# Fitting a nanobody to an XRE family transcriptional regulator

This site mixes greasy side chains with charges of both signs, so a binder has to cover hydrophobic surface without burying polar groups unpaired. The target is an XRE family transcriptional regulator from Pseudomonadota, and the binder is a nanobody.

Target sequence: MITGSQCRAARALVEISRSMLAKRAGVDLISIERFENITGSLVKREMQDVKRALEELGAVFIPENGAGHGVRLKFSNVAAERIAQLECEGGIVANDRVP

Starting nanobody: QVQLVESGGGLVQAGGSLRLSCAASGRTDDILIMGWYRQAPGKQRELVAAIMNQRLRYYGDFVKGRFTISRGNAKNTVYLQMNSLSVEDTAVYYCAAIDPSSRSLDPSDSGSYDYWGQGTQVTVSS

Computed backbone of the complex, before any changes:
């Protein structure tokens, strides 16, 4: 289950229009607009299809019992590689040139 | 209808650099994901790089930080900056794009890509 606010945030993060989201999810554009503006709701199947389309494009929905509500982009293989490299090297150590 | 046209291929000495460009034309407002694949003689086509949005980039394991994919401001052009080239990089490089109606939007799966360019030859001499 996602909220209209999470849908709007995810769509901005993955950089697609409502029209493109509607096309990919197979959900009526006006229904998505109302959902995002908190003036309507989606039925369960529609919400699942919208969520799936956004996840395909890299959105990760953060459950409310974590650090609050939210959405982030998943790590690309480049970003994951850089994070793992820093963790293995122990970061910046003595004689540090970074302020 | 989406047409992809590559440019920037050619002959380069090992250790050198090339920049490939791919311009998409036609119904480009439907293009969410673009990338580069390559095929060397006797080998299967393999992912070089893909870009899903301005921030999500995917690279083949052999790239090892030597190549960078980027997308132009209009989002219908992608670039591949190739540095530290070696003989093993000799191949035909193909631009590819995923239609938003594709069954899969997985940028690392060549079966996801609906549109392919004719390819540009990159030859690295020792």
């Amino acid at each position: 289950m996602i909220t209209g606010s999470q849908c709007r945030a995810a769509r901005a993060l993955v950089e697609i229009s409502r029209s493109m989201l509607a096309k990919r999810a197979g959900v009526d554009l006006i229904s998505i607009e109302r959902f995002e503006n908190i003036t309507g709701s989606l039925v369960k199947r529609e919400m699942q299809d919208v969520k799936r389309a956004l996840e395909e494009l890299g959105a990760v929905f953060i459950p409310e019992n974590g650090a609050g509500h939210g959405v982030r982009l998943k790590f690309s293989n480049v970003a994951a590689e850089r994070i793992a490299q820093l963790e293995c090297e122990g970061g910046i150590v003595a004689n540090d040139r970074v302020p | 209808q989406v047409q992809l046209v590559e440019s920037g291929g050619g002959l380069v000495q090992a250790g050198g650099s090339l920049r490939l460009s791919c311009a998409a034309s036609g119904r480009t407002d439907d293009i969410l994901i673009m990338g580069w694949y390559r095929q060397a003689p006797g080998k299967q086509r393999e992912l070089v790089a893909a870009i899903m949005n301005q921030r999500l980039r995917y690279y083949g394991d052999f790239v090892k930080g030597r190549f960078t994919i980027s997308r132009g401001n209009a989002k219908n052009t992608v670039y591949l900056q190739m540095n530290s080239l070696s003989v093993e990089d000799t191949a035909v490089y193909y631009c590819a794009a995923i239609d938003p109606s594709s069954r899969s939007l997985d940028p690392s799966d060549s079966g996801s890509y609906d549109y392919w360019g004719q390819g540009t030859q990159v030859t690295v001499s020792s």

All structures and outcomes here are computed predictions, and none has been checked by experiment. Numbering runs sequentially along each chain, with no antibody scheme. Edits are always to the binder, and each variant is compared with the baseline, the best design so far.

## CDR2 and CDR3 in the starting pose

Lysine in place of Arg57 with phenylalanine in place of Tyr59 is predicted to be harmless but no gain, so the baseline stays. Backbone hydrogen bonds to target Ser76 and Asn77 disappear, as does packing against target Val78. Binder Met52 picks up target Val14, which may compensate.

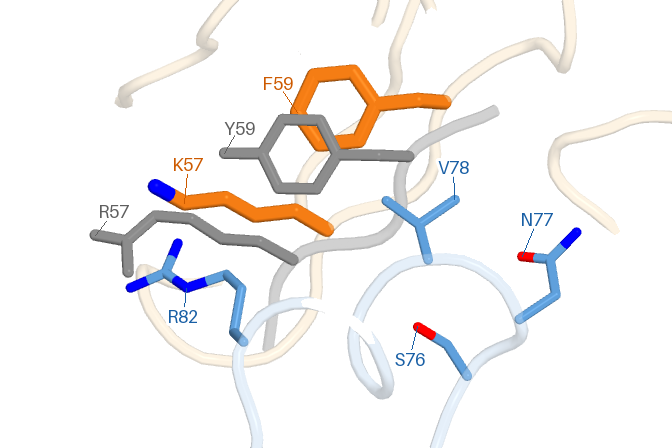
Lysine in place of Arg57 and phenylalanine in place of Tyr59 near target Ser76, Asn77 and Val78, with old side chains gray, new ones orange and target residues blue. Only one of the repeated predictions is pictured each time, with dashes for its possible hydrogen bonds; the text goes by what most predictions agree on, which may be fewer bonds.

Proline in place of Leu105 is expected to reduce affinity. The leucine lies against target Arg24, Glu56 and Leu57, and the variant has no reliably modelled pose. Proline probably lacks the reach to cover these helical residues and may distort CDR3.

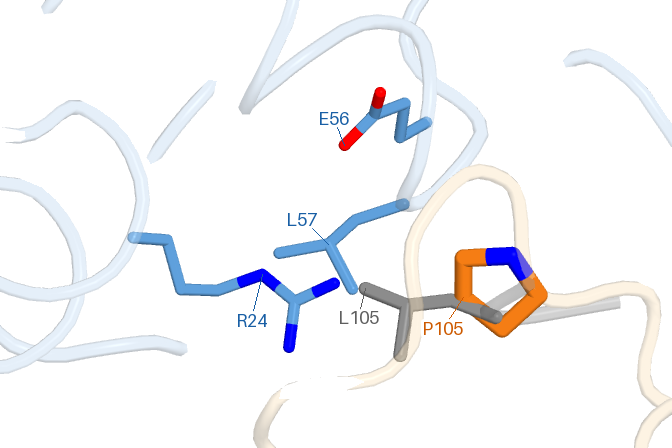
Proline in place of Leu105, beside target Arg24, Glu56 and Leu57.

With glutamate in place of Arg55, predicted affinity is about the same, and the edit is not kept. Either side chain rests on target Leu73, suggesting that charge matters little here in this pose.

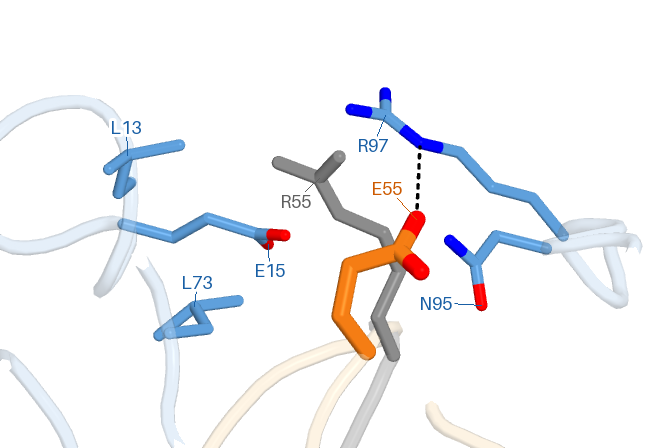
Glutamate in place of Arg55, near target Leu13, Glu15 and Leu73.

## The target helices and the CDR2 flank

Isoleucine in place of Asp30, with tyrosine in place of both Leu32 and Leu56, is predicted to be harmful. In the baseline, Asp30 forms a salt bridge with target Lys23, Leu32 covers target Met20 and Leu57, and Leu56 meets target Leu73 and Ser76. The variant cannot be placed with confidence, so lost charge pairing and crowding by the rings are only possibilities.

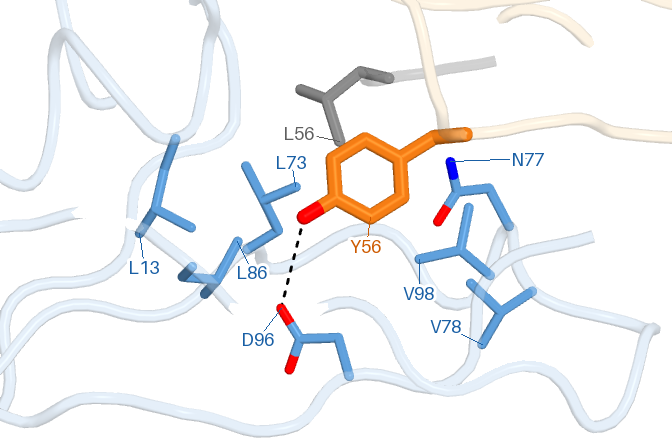
Tyrosine in place of Leu56, near target Leu13, Leu73 and Val78.

A variant with tryptophan in place of Asp29 and phenylalanine in place of Leu32 is expected to be a weaker binder. Asp29 only grazes target Met20, whereas Leu32 sits against it and target Leu57. No dependable pose emerges. Both variants with a ring at binder position 32 fare worse, which hints at limited room, though neither isolates that edit.

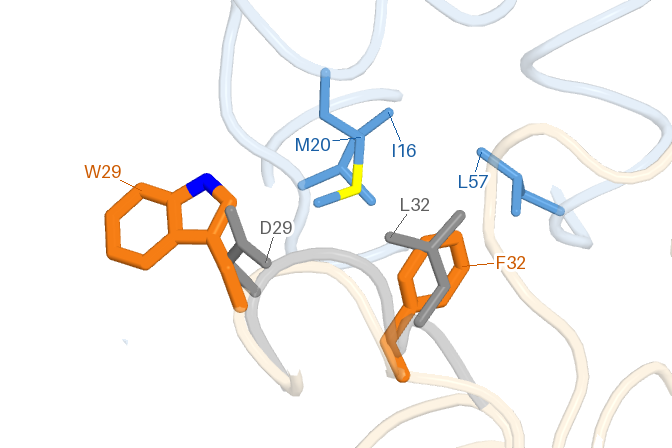
Tryptophan in place of Asp29 and phenylalanine in place of Leu32, by target Ile16, Met20 and Leu57.

With phenylalanine in place of Tyr59 and glutamine in place of Ser102, predicted affinity is lower. The original residues make backbone hydrogen bonds to target Asn77 and Arg24 respectively, and the new pose is uncertain. Phe59 is tolerated in the first variant, so suspicion leans toward Gln102.

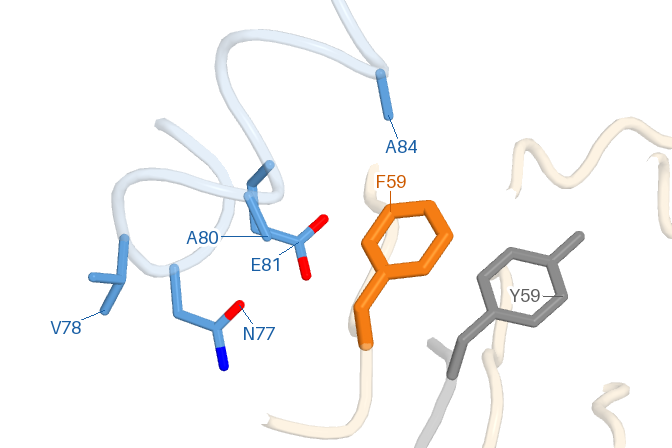
Phenylalanine in place of Tyr59, near target Asn77, Val78 and Glu81.

Isoleucine in place of Leu56 with valine in place of Pro100 is predicted to be helpful, and both are carried forward. Val100 retains proline's contact with target Met20 and backbone hydrogen bond to target Arg24, while adding packing against target Lys23 and Arg24. The hydrocarbon stems of those charged residues plausibly suit a branched aliphatic group. Ile56 keeps target Leu73 but loses Ser76, and binder Lys75 loses its salt bridge to target Glu15. Neither edit can take sole credit.

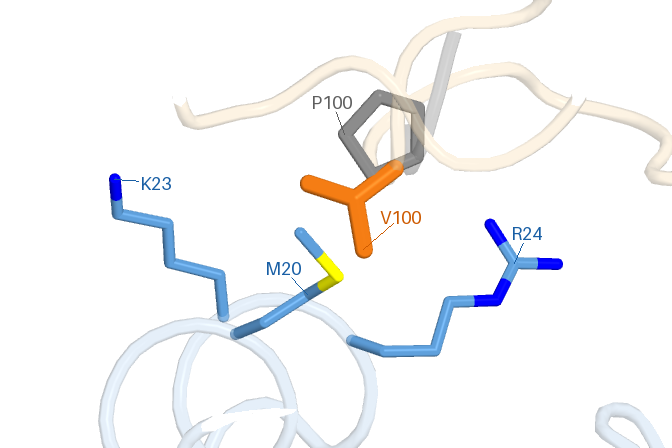
Valine in place of Pro100, beside target Met20, Lys23 and Arg24.

## CDR2 around target Val14 and Glu15

Glycine in place of Asn53 with threonine in place of Arg57 is expected to enhance affinity, giving a new baseline. Gly53 only brushes target Glu15, where asparagine packs, and Thr57 gives up faint contacts with target Ser76 and Asn77. The pose shifts, bringing binder Ile56 onto target Val14 and Glu15, while Val100 stops packing against target Arg24. Smaller side chains may let CDR2 settle differently.

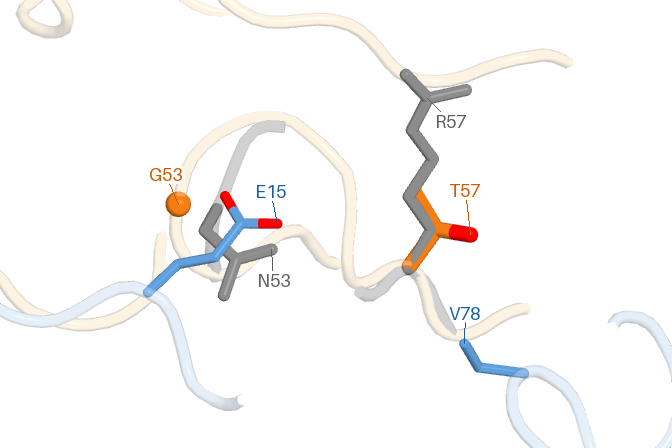
Glycine in place of Asn53 and threonine in place of Arg57 near target Glu15 and Val78, with the old binder laid onto the new pose.

With glutamine in place of Met52, predicted affinity is higher, and the edit joins the baseline. Methionine simply packs against target Val14 and Leu57, whereas glutamine hydrogen-bonds to the backbone of both. Its amide likely satisfies polar groups that methionine only covers, a reminder that hydrophobic residues still offer a polar backbone. Binder Leu105 also gains contact with target Glu56.

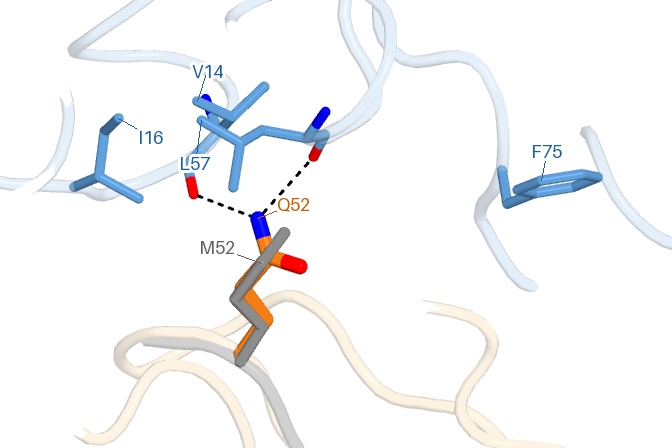
Glutamine in place of Met52, among target Val14, Ile16 and Leu57.

## Across the three loops

Serine in place of Asp30, leucine in place of Ile56 and proline in place of Val100 are together predicted to be very harmful. Ser30 cannot keep the salt bridge to target Lys23, and the pose moves. Leu56 and Pro100 touch the same target residues as their predecessors, so the lost charge pair is the most visible suspect.

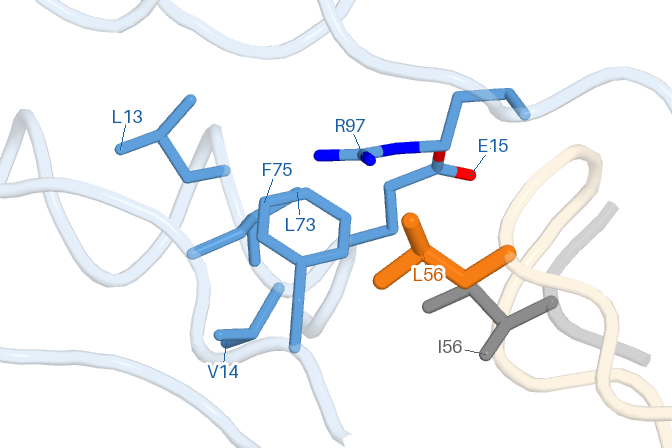
Leucine in place of Ile56, near target Val14, Glu15 and Leu73.

Leucine in place of Gln52, histidine in place of Arg55 and glutamate in place of Ser102 are expected to reduce affinity sharply. In a shifted pose, Leu52 touches target Leu57 but lacks glutamine's hydrogen bonds. In this baseline Arg55 forms a salt bridge with target Glu15, which histidine trades for a hydrogen bond. Glu102 keeps the backbone bond to target Arg24, so the CDR2 losses seem the likelier cause.

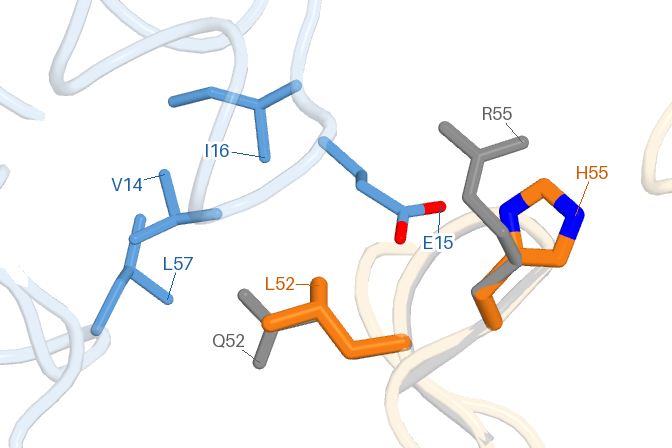
Leucine in place of Gln52 and histidine in place of Arg55 near target Val14, Glu15 and Leu57, with the old binder laid onto the new pose.

Threonine in place of Ser101 with alanine in place of Gly111 leaves predicted affinity essentially unchanged, and the baseline stands. Either residue at 101 only skims target Lys23 and Arg24, and position 111 makes no lasting contact. Binder Val100 loses its packing against target Lys23 at no evident cost.

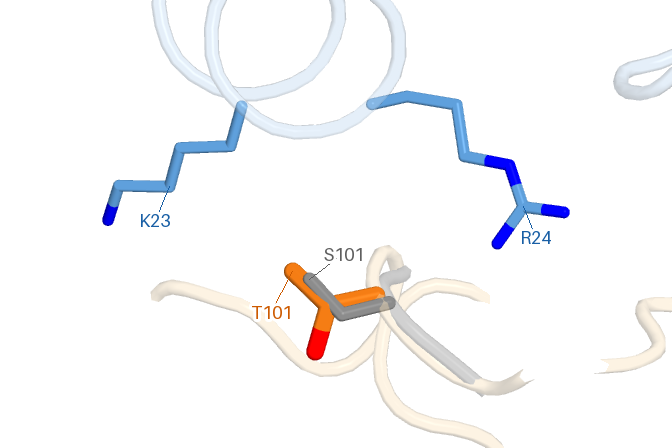
Threonine in place of Ser101, beside target Lys23 and Arg24.

A variant with phenylalanine in place of Tyr58, isoleucine in place of Val100 and threonine in place of Ser101 is expected to be a stronger binder and becomes the baseline. Phe58 meets target Phe75, where tyrosine has no stable contact, and the longer Ile100 adds packing against target Arg24. Thr101 remains peripheral, so the gain probably comes from one or both hydrophobic edits.

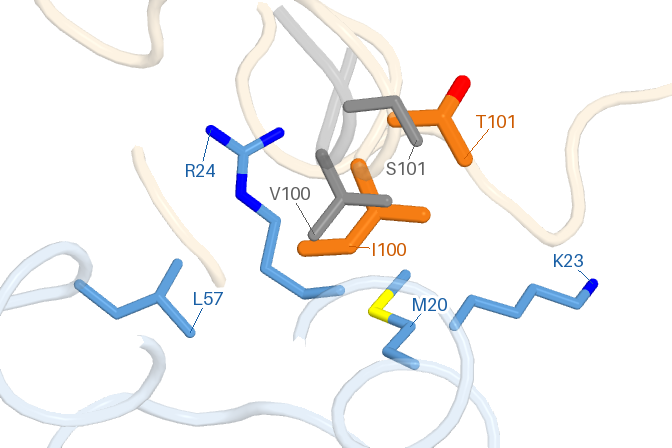
Isoleucine in place of Val100 and threonine in place of Ser101, by target Met20, Lys23 and Arg24.

## CDR2 against the target loops

With histidine in place of Gln52 and leucine in place of Phe58, predicted affinity is much lower. His52 bonds to the backbone of target Val14 but only packs against target Leu57, perhaps because a rigid ring cannot copy the amide's geometry. Leu58 loses the contact with target Phe75, and binder Arg55 stops packing against target Glu15.

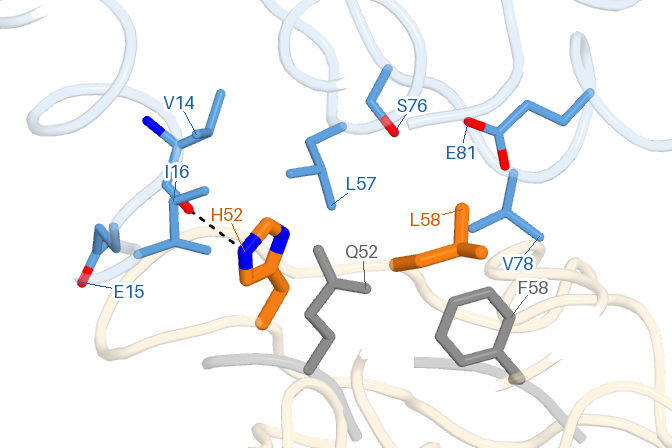
Histidine in place of Gln52 and leucine in place of Phe58, with target Val14, Glu15 and Leu57.

Histidine in place of Gly53 with tyrosine in place of Arg55 is predicted to be strongly harmful. Both rings lie against target Glu15 and the backbone bond from position 55 survives, but the salt bridge is gone. Covering a carboxylate while removing its countercharge is probably costly.

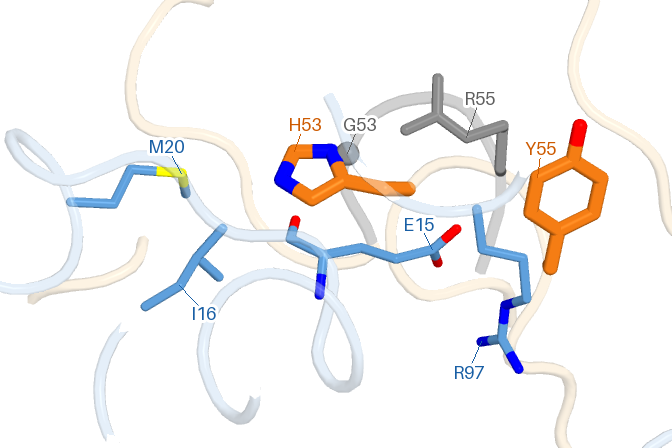
Histidine in place of Gly53 and tyrosine in place of Arg55, near target Glu15, Ile16 and Met20.

Glycine in place of Arg55, valine in place of Phe58 and aspartate in place of Ser102 give what is expected to be a far weaker binder. Backbone bonds to target Glu15 and Arg24 persist, but the Glu15 salt bridge and the packing against target Phe75 vanish. The pose shifts, and binder Ile100 loses target Lys23. Backbone bonds alone apparently cannot make up for these side-chain contacts.

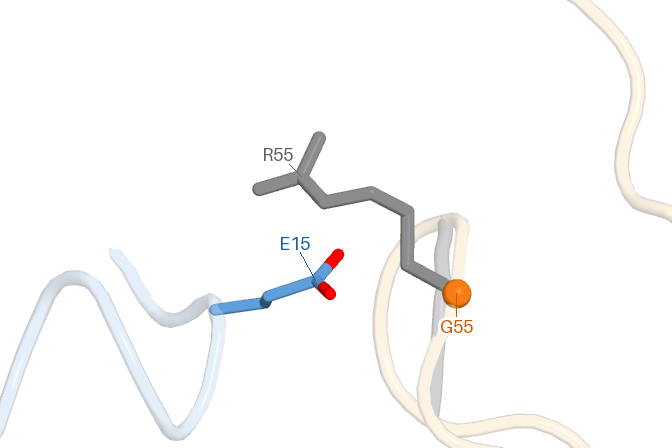
Glycine in place of Arg55 beside target Glu15, with the old binder laid onto the new pose.

Methionine in place of Asp30, aspartate in place of Gly53 and valine in place of Ile56 are expected to reduce affinity greatly. Met30 touches target Lys23 without pairing its charge, Asp53 puts a negative charge near target Glu15, and Val56 loses isoleucine's hold on target Val14, Leu73 and Phe75. As the pose moves, CDR2 hydrogen bonds to target Glu15 and Leu57 also break. Any of the edits could contribute.

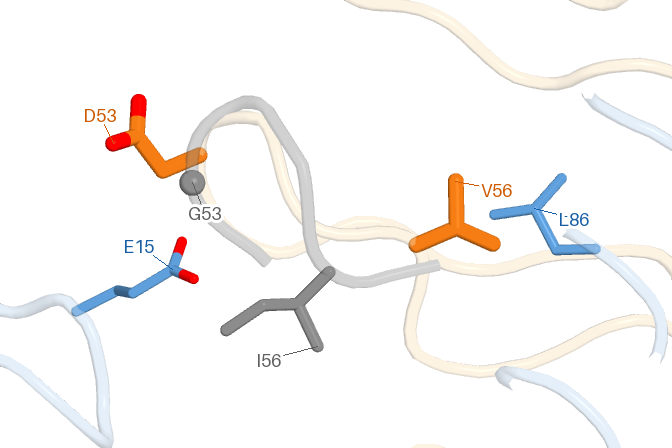
Valine in place of Ile56 and aspartate in place of Gly53 near target Glu15 and Leu86, with the old binder laid onto the new pose.

## The whole interface

The best design carries Gln52, Gly53, Ile56, Thr57, Phe58, Ile100 and Thr101, and its predicted affinity is far higher than the starting nanobody's.

Final sequence: QVQLVESGGGLVQAGGSLRLSCAASGRTDDILIMGWYRQAPGKQRELVAAIQGQRITFYGDFVKGRFTISRGNAKNTVYLQMNSLSVEDTAVYYCAAIDITSRSLDPSDSGSYDYWGQGTQVTVSS

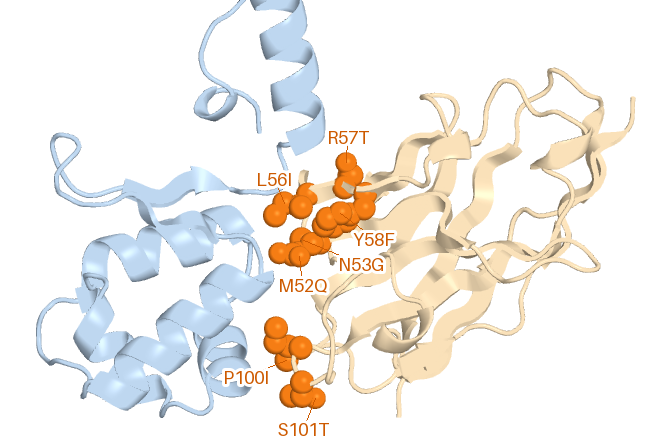
The final complex, with the target pale blue, the binder pale orange and side chains that differ from the start as orange spheres.

The predictions favor hydrophobic packing combined with matched polar partners. The best-isolated preference is glutamine at binder position 52, bonding to the backbone of target Val14 and Leu57. Combined edits point to an acid at 30 for target Lys23 and, in the final pose, arginine at 55 for target Glu15.

For packing, they favor isoleucine at 56 against target Val14, Leu73 and Phe75, phenylalanine at 58 against target Phe75, and a branched aliphatic residue at 100 across target Met20, Lys23 and Arg24. Binder Leu32 and Leu105 cover target Leu57, and Ser102 supplies a backbone bond to target Arg24.

They disfavor proline at binder position 105. Less certainly, since these edits never occur alone, they also disfavor rings at 32, bulk or negative charge at 53, smaller side chains at 56 or 58, and the loss of either salt bridge in the final interface.